# Nanobody recognition of the toxin RelE

The target was the addiction module toxin RelE from Caulobacteraceae.

Target sequence: MDGRRLKAIWTPQAQAELEDGVNFIARDNISAAIATEDRVLASAAGLRDFPNKGRARPDGRRELVVAATPFLLVYRVEHDSVLILRVWHTSREPQA

Starting nanobody, numbered sequentially along the chain: EVQLVESGGGLVQPGGSLRLSCAASGFTSIEYYYIGWVRRAPGKGEELVARIRAAFGSTSYADSVKGRFTISADISKNTAYLQMNSLRVEDTAVYYCARVRVLGDIDYYVVDYWGQGTLVTVSS

The two are predicted to dock like this:
Amino acid sequence: MDGRRLKAIWTPQAQAELEDGVNFIARDNISAAIATEDRVLASAAGLRDFPNKGRARPDGRRELVVAATPFLLVYRVEHDSVLILRVWHTSREPQA
Amino acid sequence: EVQLVESGGGLVQPGGSLRLSCAASGFTSIEYYYIGWVRRAPGKGEELVARIRAAFGSTSYADSVKGRFTISADISKNTAYLQMNSLRVEDTAVYYCARVRVLGDIDYYVVDYWGQGTLVTVSS
């Protein structure tokens, strides 16, 4: 169990999506924006220990709904890392 | 509880250098948050001079300090640093380590947590 330690690595797209999503919330509610960002970051960090927590997608990536937020993480498990690919807002219309 | 503890301030001559440190505790690793340095001086107001979000490889600087100041982080020590070179009299201020949210450019931000501040005096 202790022999496998993954890193959480964020793509530029996921970084931008996190910043944009949190800043959108902050326009109306700064406290909610802080809490949301904390929850998303904690969920991503938790994937280092539990990389299979998110459900598998048909395309081989995984998704994890971030509890108490409007976001999910799209990610891929790599050899030594969890690669965070997207921060997706659950109320958005699905896109390819 | 969140704590940000600064050190490294002092008196320096114009053209000199100082290195400020900010030791963080009470939250998840600093690499996932914007950590920055906000300075306050009489008559000049408040200015976020530098910020870093190490997990994203993101740094930004105010125009007033670009090319002279460098922000960095040592994740293993949960510590951020500000290397200040080519110091000028107008850099005299109390420098606060801060956890910030950046809502746009370096001059549009919110401070979530403040350190106690460290005084930097650049003598004329």
């Amino acid at each position: 169990m202790d022999g496998r330690r993954l890193k959480a690595i964020w793509t530029p797209q996921a970084q931008a999506e996190l910043e944009d999503g949190v800043n959108f919330i902050a326009r109306d509610n700064i406290s909610a924006a802080i809490a949301t960002e904390d929850r998303v970051l904690a969920s991503a960090a938790g994937l280092r220990d539990f990389p299979n927590k998110g459900r598998a997608r048909p395309d081989g990536r995984r998704e994890l709904v971030v509890a108490a937020t409007p976001f999910l993480l799209v990610y891929r498990v790599e050899h030594d890392s969890v690669l965070i690919l997207r921060v997706w807002h659950t109320s958005r219309e699905p896109q390819a | 509880e969140v704590q940000l503890v600064e050190s490294g301030g002092g008196l320096v001559q114009p053209g000199g250098s100082l290195r400020l440190s900010c030791a963080a505790s009470g939250f998840t690793s600093i690499e996932y948050y914007y950590i920055g340095w906000v300075r306050r001086a009489p008559g000049k107001g408040e200015e976020l001079v530098a910020r870093i979000r190490a997990a994203f490889g993101s740094t930004s600087y105010a125009d007033s300090v670009k090319g002279r100041f460098t922000i960095s982080a040592d994740i293993s020590k949960n510590t951020a640093y500000l290397q200040m070179n080519s110091l000028r009299v107008e850099d005299t201020a109390v420098y606060y380590c801060a956890r910030v949210r950046v809502l746009g450019d370096i001059d549009y931000y919110v401070v979530d947590y403040w350190g106690q501040g460290t005084l930097v005096t650049v003598s004329s």

All structures and outcomes described here were computed predictions, unverified by measurement.

## Y32F and F56I

The first candidate replaced the binder's Tyr32 in CDR1 and Phe56 in CDR2. Neither had assignable contacts, because the starting design, the initial baseline, could not be placed reliably on RelE. For this pair, binding was expected to fall. The candidate's placement was also uncertain, leaving no structural explanation.

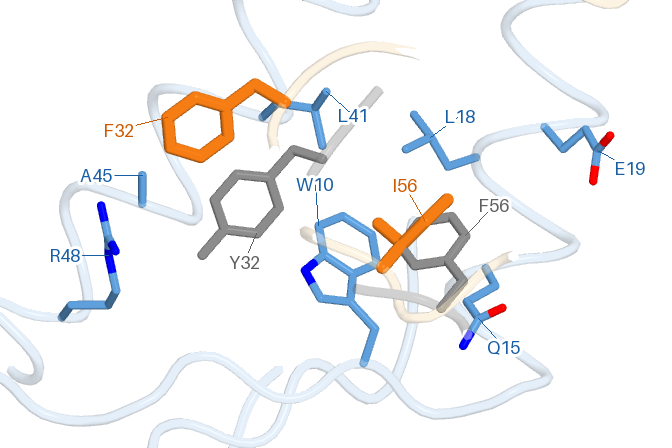
Y32F and F56I are shown with target residues including Trp10, Leu41 and Arg48, with old side chains gray, new ones orange and target residues blue. Each close-up shows one of several predicted models, with close polar atoms joined by dashes; some don't hold up in repeat predictions, and the text doesn't count them.

## F56K

Binder Phe56, still without known partners, became a flexible, positively charged lysine. The predicted takeaway was that binding deteriorated. No dependable arrangement of the complex emerged to show why.

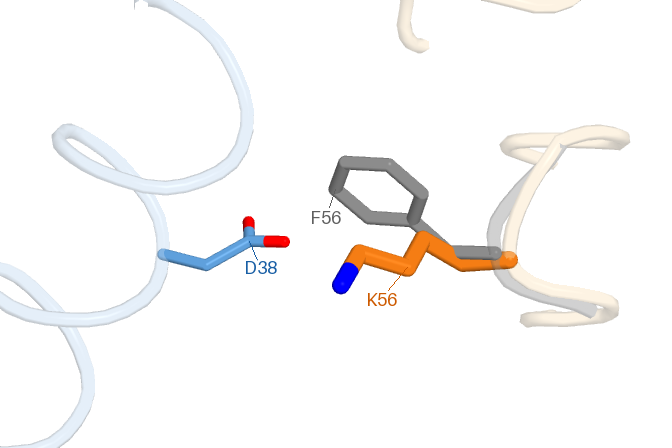
F56K is shown with target Asp38, with the old binder laid onto the new pose.

## F56I

The same unplaced CDR2 ring gave way to isoleucine, this time as a lone replacement. The F56I variant lost predicted affinity. Its contacts remained undefined, though the result suggested that hydrophobicity alone was insufficient here.

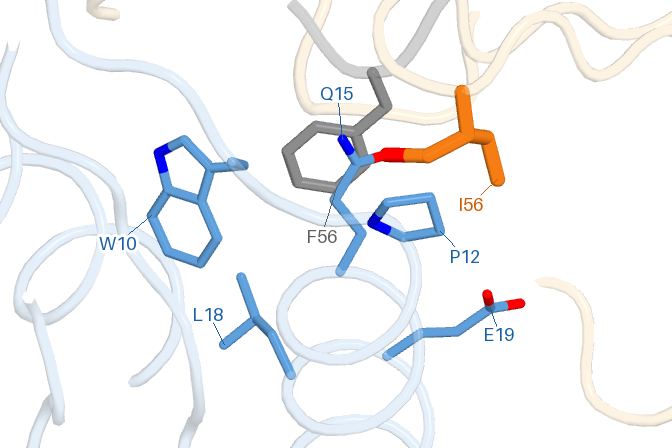
F56I is shown with target Trp10, Pro12, Gln15, Leu18 and Glu19.

## Y32F, R101L and D107S

This candidate removed the hydroxyl of binder Tyr32 and the charges of Arg101 and Asp107 in CDR3, none of which had established contacts. With all three replacements, predicted engagement was greatly enhanced, and the candidate became the baseline.

The complex now had a credible geometry. Binder Phe32 lay against target Ala8, Leu41, Ala45 and Arg48, and binder Leu101 against target Val22 and Ile34, while Ser107 found no lasting partner. Less polar side chains plausibly suited these largely nonpolar patches, but no single replacement could be credited.

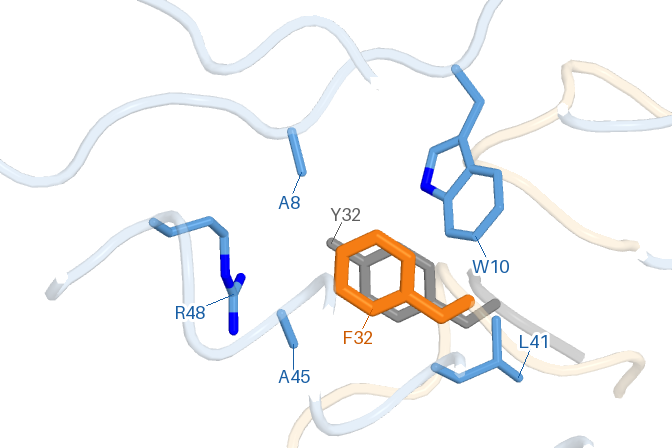
Y32F is shown with target Ala8, Trp10, Leu41, Ala45 and Arg48.

## L101Y

Binder Leu101, resting on target Val22 and Ile34, was enlarged to tyrosine. Computed affinity was lower than the baseline's. Tyr101 touched target Ile34 and Glu37 and hydrogen-bonded to Asp38, but left Val22. Binder Tyr33 also lost its hold on target Asp38, as did binder Asp112 on Ile34, so the bulkier ring probably disrupted more than it added.

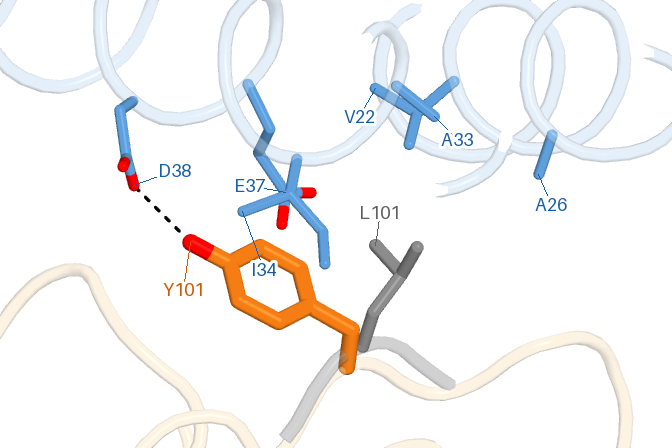
L101Y is shown with target residues including Val22, Ile34, Glu37 and Asp38.

## F56I in the Leu101 background

In the baseline, binder Phe56 nestled against target Trp10, Gln15 and Leu18. For its replacement by isoleucine, binding was expected to fall sharply. The nanobody no longer had a reliable position, suggesting that isoleucine could not reproduce the ring's fit.

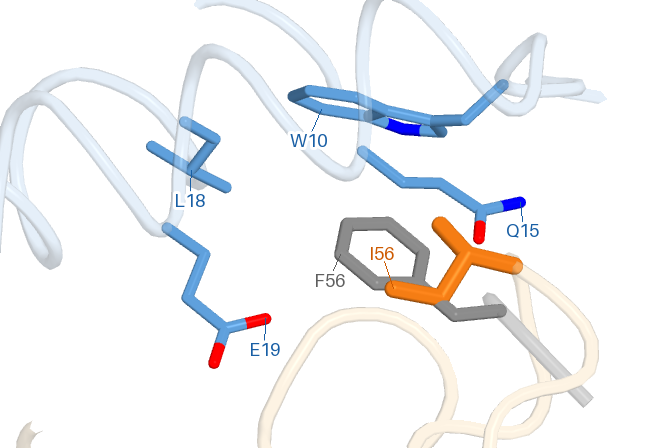
F56I is shown with target Trp10, Gln15, Leu18 and Glu19.

## Y33M, F56Y and L101H

Binder Tyr33 in CDR1 had hydrogen-bonded to target Asp38 and touched Leu41. It changed together with binder Phe56 and Leu101, which covered the target's Trp10 and Val22 patches, respectively. The takeaway was a severe deterioration in predicted binding. No trustworthy placement remained. Added polarity at two hydrophobic contacts may have contributed, although the effects could not be separated.

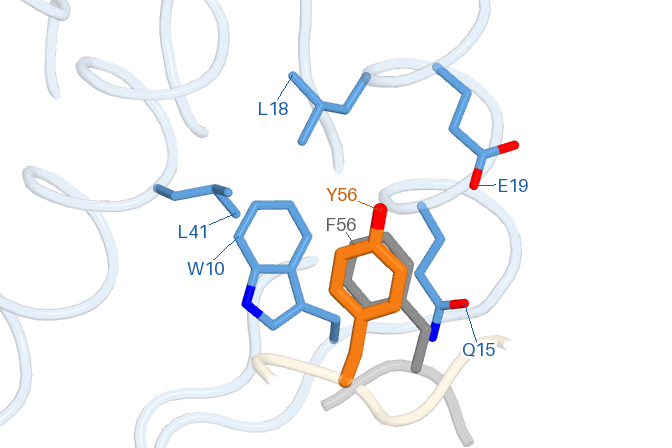
F56Y is shown with target Trp10, Gln15, Leu18, Glu19 and Leu41.

## V110D

Binder Val110 in CDR3, which leaned on target Ile30, became aspartate. The V110D variant lost much of its modelled affinity. Its position on RelE became uncertain, perhaps because a carboxylate is costly to strip of water beside a hydrocarbon side chain.

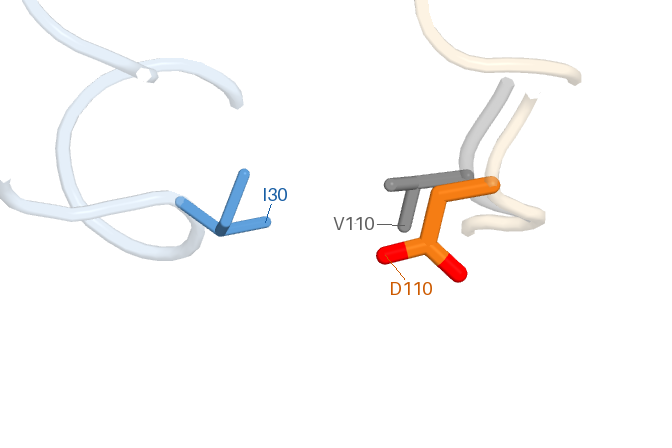
V110D is shown with target Ile30, with the variant laid onto the earlier design's pose.

## Y34Q

Binder Tyr34 in CDR1 formed a hydrogen bond with target Glu19. When the binder took on glutamine here, predicted engagement was enhanced, and Y34Q was carried forward. Gln34 only grazed target Glu37, and binder Tyr33 lost its hydrogen bond to target Asp38. The contacts did not explain the gain.

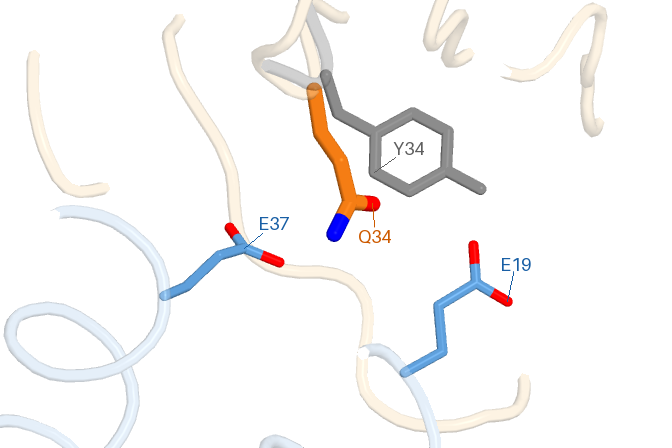
Y34Q is shown with target Glu19 and Glu37.

## F56L

Leucine replaced binder Phe56 at its contact with target Trp10, Gln15 and Leu18. Computed affinity was similar to that of the baseline, which was retained.

Leu56 kept target Trp10 and Gln15 and exchanged Leu18 for Leu41. Around target Asp38, binder Phe32 gained a contact, Tyr33 regained its hydrogen bond and Arg99 lost a salt bridge. An aromatic ring thus appeared dispensable, and leucine, branching farther from the backbone, may have fitted more easily than isoleucine.

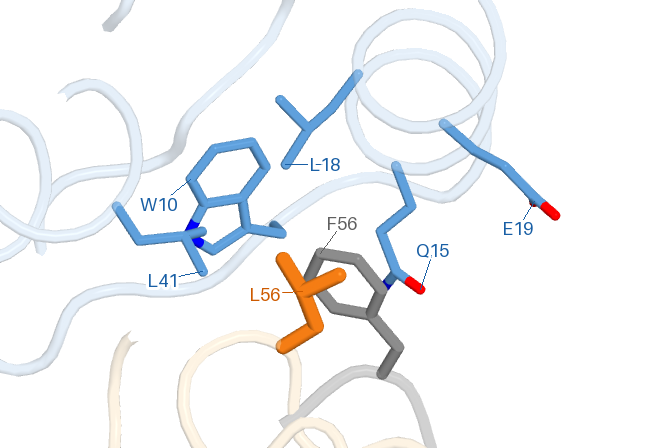
F56L is shown with target Trp10, Gln15, Leu18, Glu19 and Leu41.

## Q34K

Binder Gln34, in marginal contact with target Glu37, became lysine. For Q34K, binding was expected to fall. Lys34 nevertheless formed a salt bridge with target Glu19, which may not have repaid the cost of desolvating the charges.

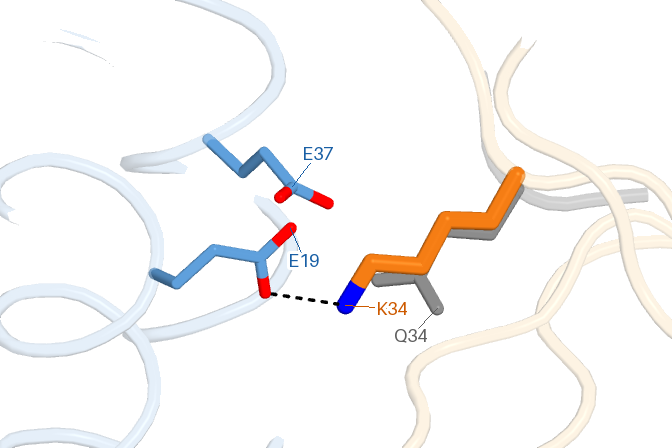
Q34K is shown with target Glu19 and Glu37.

## Y33K and V110A

Binder Tyr33, now resting on target Leu41, became lysine, while binder Val110, against target Ile30, shrank to alanine. The predicted takeaway was improved binding, and both replacements entered the baseline.

Lys33 formed a salt bridge with target Asp38, and Ala110 preserved the Ile30 contact. Charge pairing was a plausible contributor, but neither replacement was tested alone.

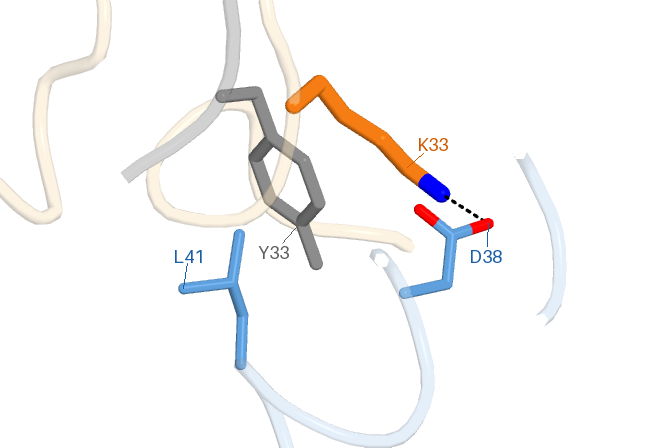
Y33K is shown with target Asp38 and Leu41.

## E31Q, Q34H and D112Y

In the binder's CDR1, Glu31 paired with target Arg48, and Gln34 now hydrogen-bonded to target Glu37. In CDR3, Asp112 touched target Ile34. The variant replacing all three suffered a large loss of predicted affinity. It could not be positioned with confidence, and neutralizing Glu31 or crowding the interface with either new ring could have been responsible.

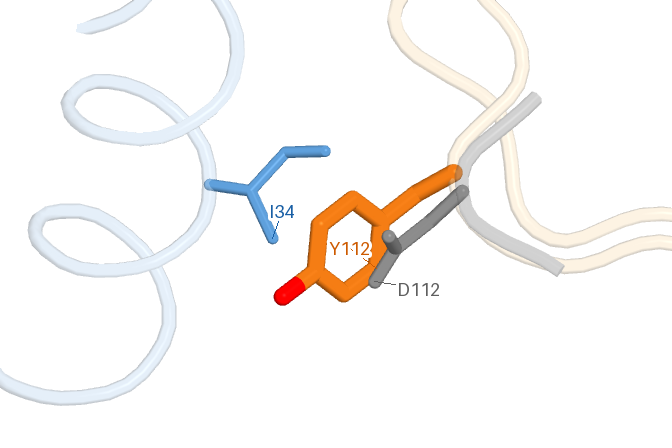
D112Y is shown with target Ile34.

## F56I and I106L

Binder Phe56 now contacted target Trp10, Gln15, Leu18 and Leu41, whereas Ile106 in CDR3 had no persistent partner. With both replaced, engagement was predicted to be impaired. Ile56 lost target Leu18, and Leu106 remained unengaged. New contacts from binder Phe32 to target Ala42 and binder Ala55 to target Leu41 apparently did not compensate.

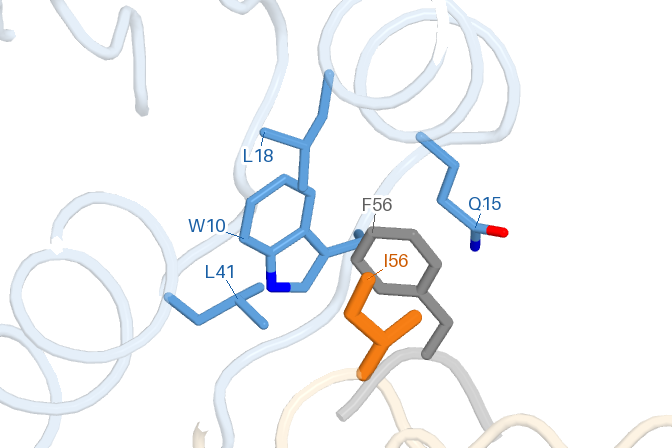
F56I is shown with target Trp10, Gln15, Leu18 and Leu41.

## F56I and Y108N

The same replacement at the target's Trp10 patch was paired with a change to binder Tyr108, a CDR3 residue lacking stable target contact. Modelled affinity was lower than the baseline's.

Asn108 stayed unengaged, and the other contacts shifted as in the preceding candidate. Isoleucine was the likely common cause. Since F56L had also lost target Leu18 without a net penalty, side-chain shape seemed a better explanation than that contact alone.

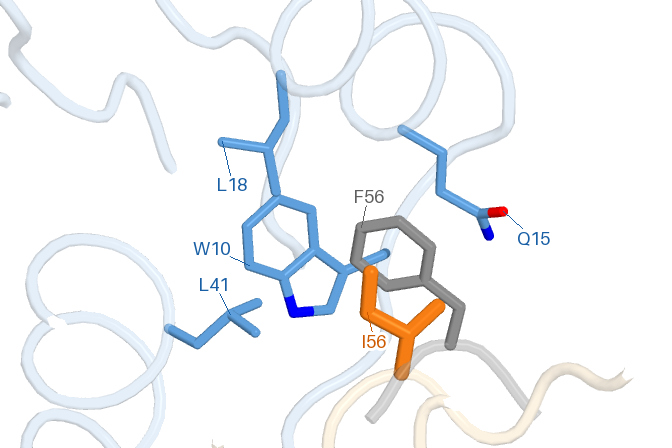
F56I is shown beside target Trp10, Gln15, Leu18 and Leu41.

## R99I

Binder Arg99 in CDR3, which formed a salt bridge with target Asp38, became isoleucine. For R99I, binding was expected to rise, and the candidate became the baseline.

Ile99 made no sustained target contact, but binder Phe32 gained target Asp38 and Ala42, and binder Ala55 reached target Leu41. With binder Lys33 already paired to Asp38, the arginine may have been redundant, and its removal may have let the loops settle closer.

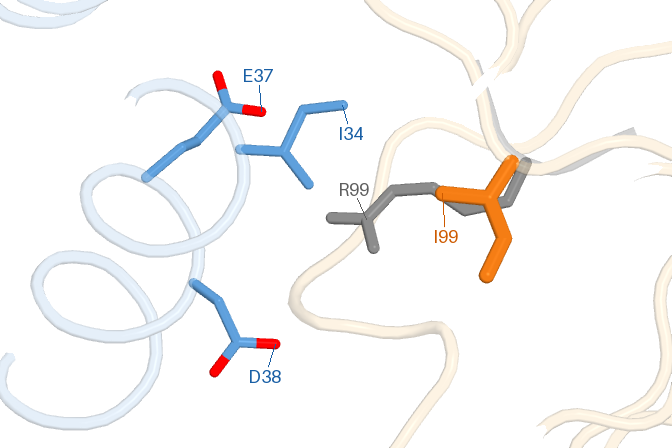
R99I is shown with target Ile34, Glu37 and Asp38.

## Q34K in the Ile99 background

Lysine again replaced binder Gln34, this time at a hydrogen bond to target Glu37. The takeaway was that predicted binding deteriorated greatly.

Lys34 formed salt bridges with target Glu19 and Glu37, and binder Arg53 added one with Glu19. However, binder Phe32, Leu101 and Ala110 lost their contacts with target Asp38, Val22 and Ile30, respectively. The new charge pairs probably came at the expense of close packing elsewhere.

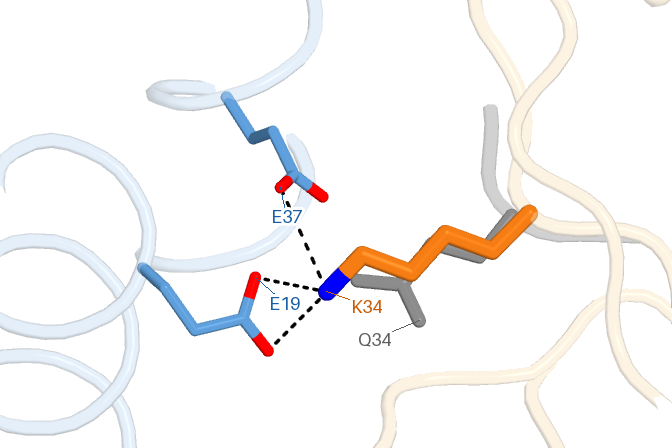
Q34K is shown beside target Glu19 and Glu37.

## The resulting design

The best design overall carried Y32F, Y33K, Y34Q, R99I, R101L, D107S and V110A. It had a confidently modelled interface and far better predicted binding than the start.

Final sequence: EVQLVESGGGLVQPGGSLRLSCAASGFTSIEFKQIGWVRRAPGKGEELVARIRAAFGSTSYADSVKGRFTISADISKNTAYLQMNSLRVEDTAVYYCAIVLVLGDISYYAVDYWGQGTLVTVSS

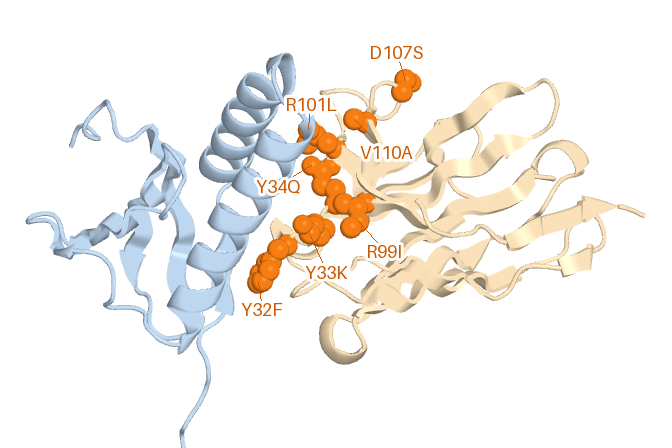
The whole final complex is shown with the target pale blue, the binder pale orange and side chains differing from the start as orange spheres.

## What RelE asked of a binder

The predictions favored nonpolar coverage of a mostly helical target surface. Binder Phe32 covered target Asp38, Leu41, Ala42 and Ala45, with binder Ala55 also meeting Leu41. Binder position 56 suited phenylalanine or leucine beside target Trp10. In CDR3, Leu101 met target Val22 and Ile34, Asp112 also touched Ile34, and a small nonpolar residue at 110 met target Ile30.

The favored design also made selective polar pairings: binder Glu31 with target Arg48, binder Lys33 with target Asp38, and binder Gln34 and Arg53 with target Glu37. At binder position 99, isoleucine was preferred to arginine in a design already carrying Lys33.

The predictions disfavored isoleucine or lysine at binder position 56, tyrosine at 101, aspartate at 110 and lysine at 34. Despite the site's acidic residues, they favored preserving close packing over simply adding salt bridges.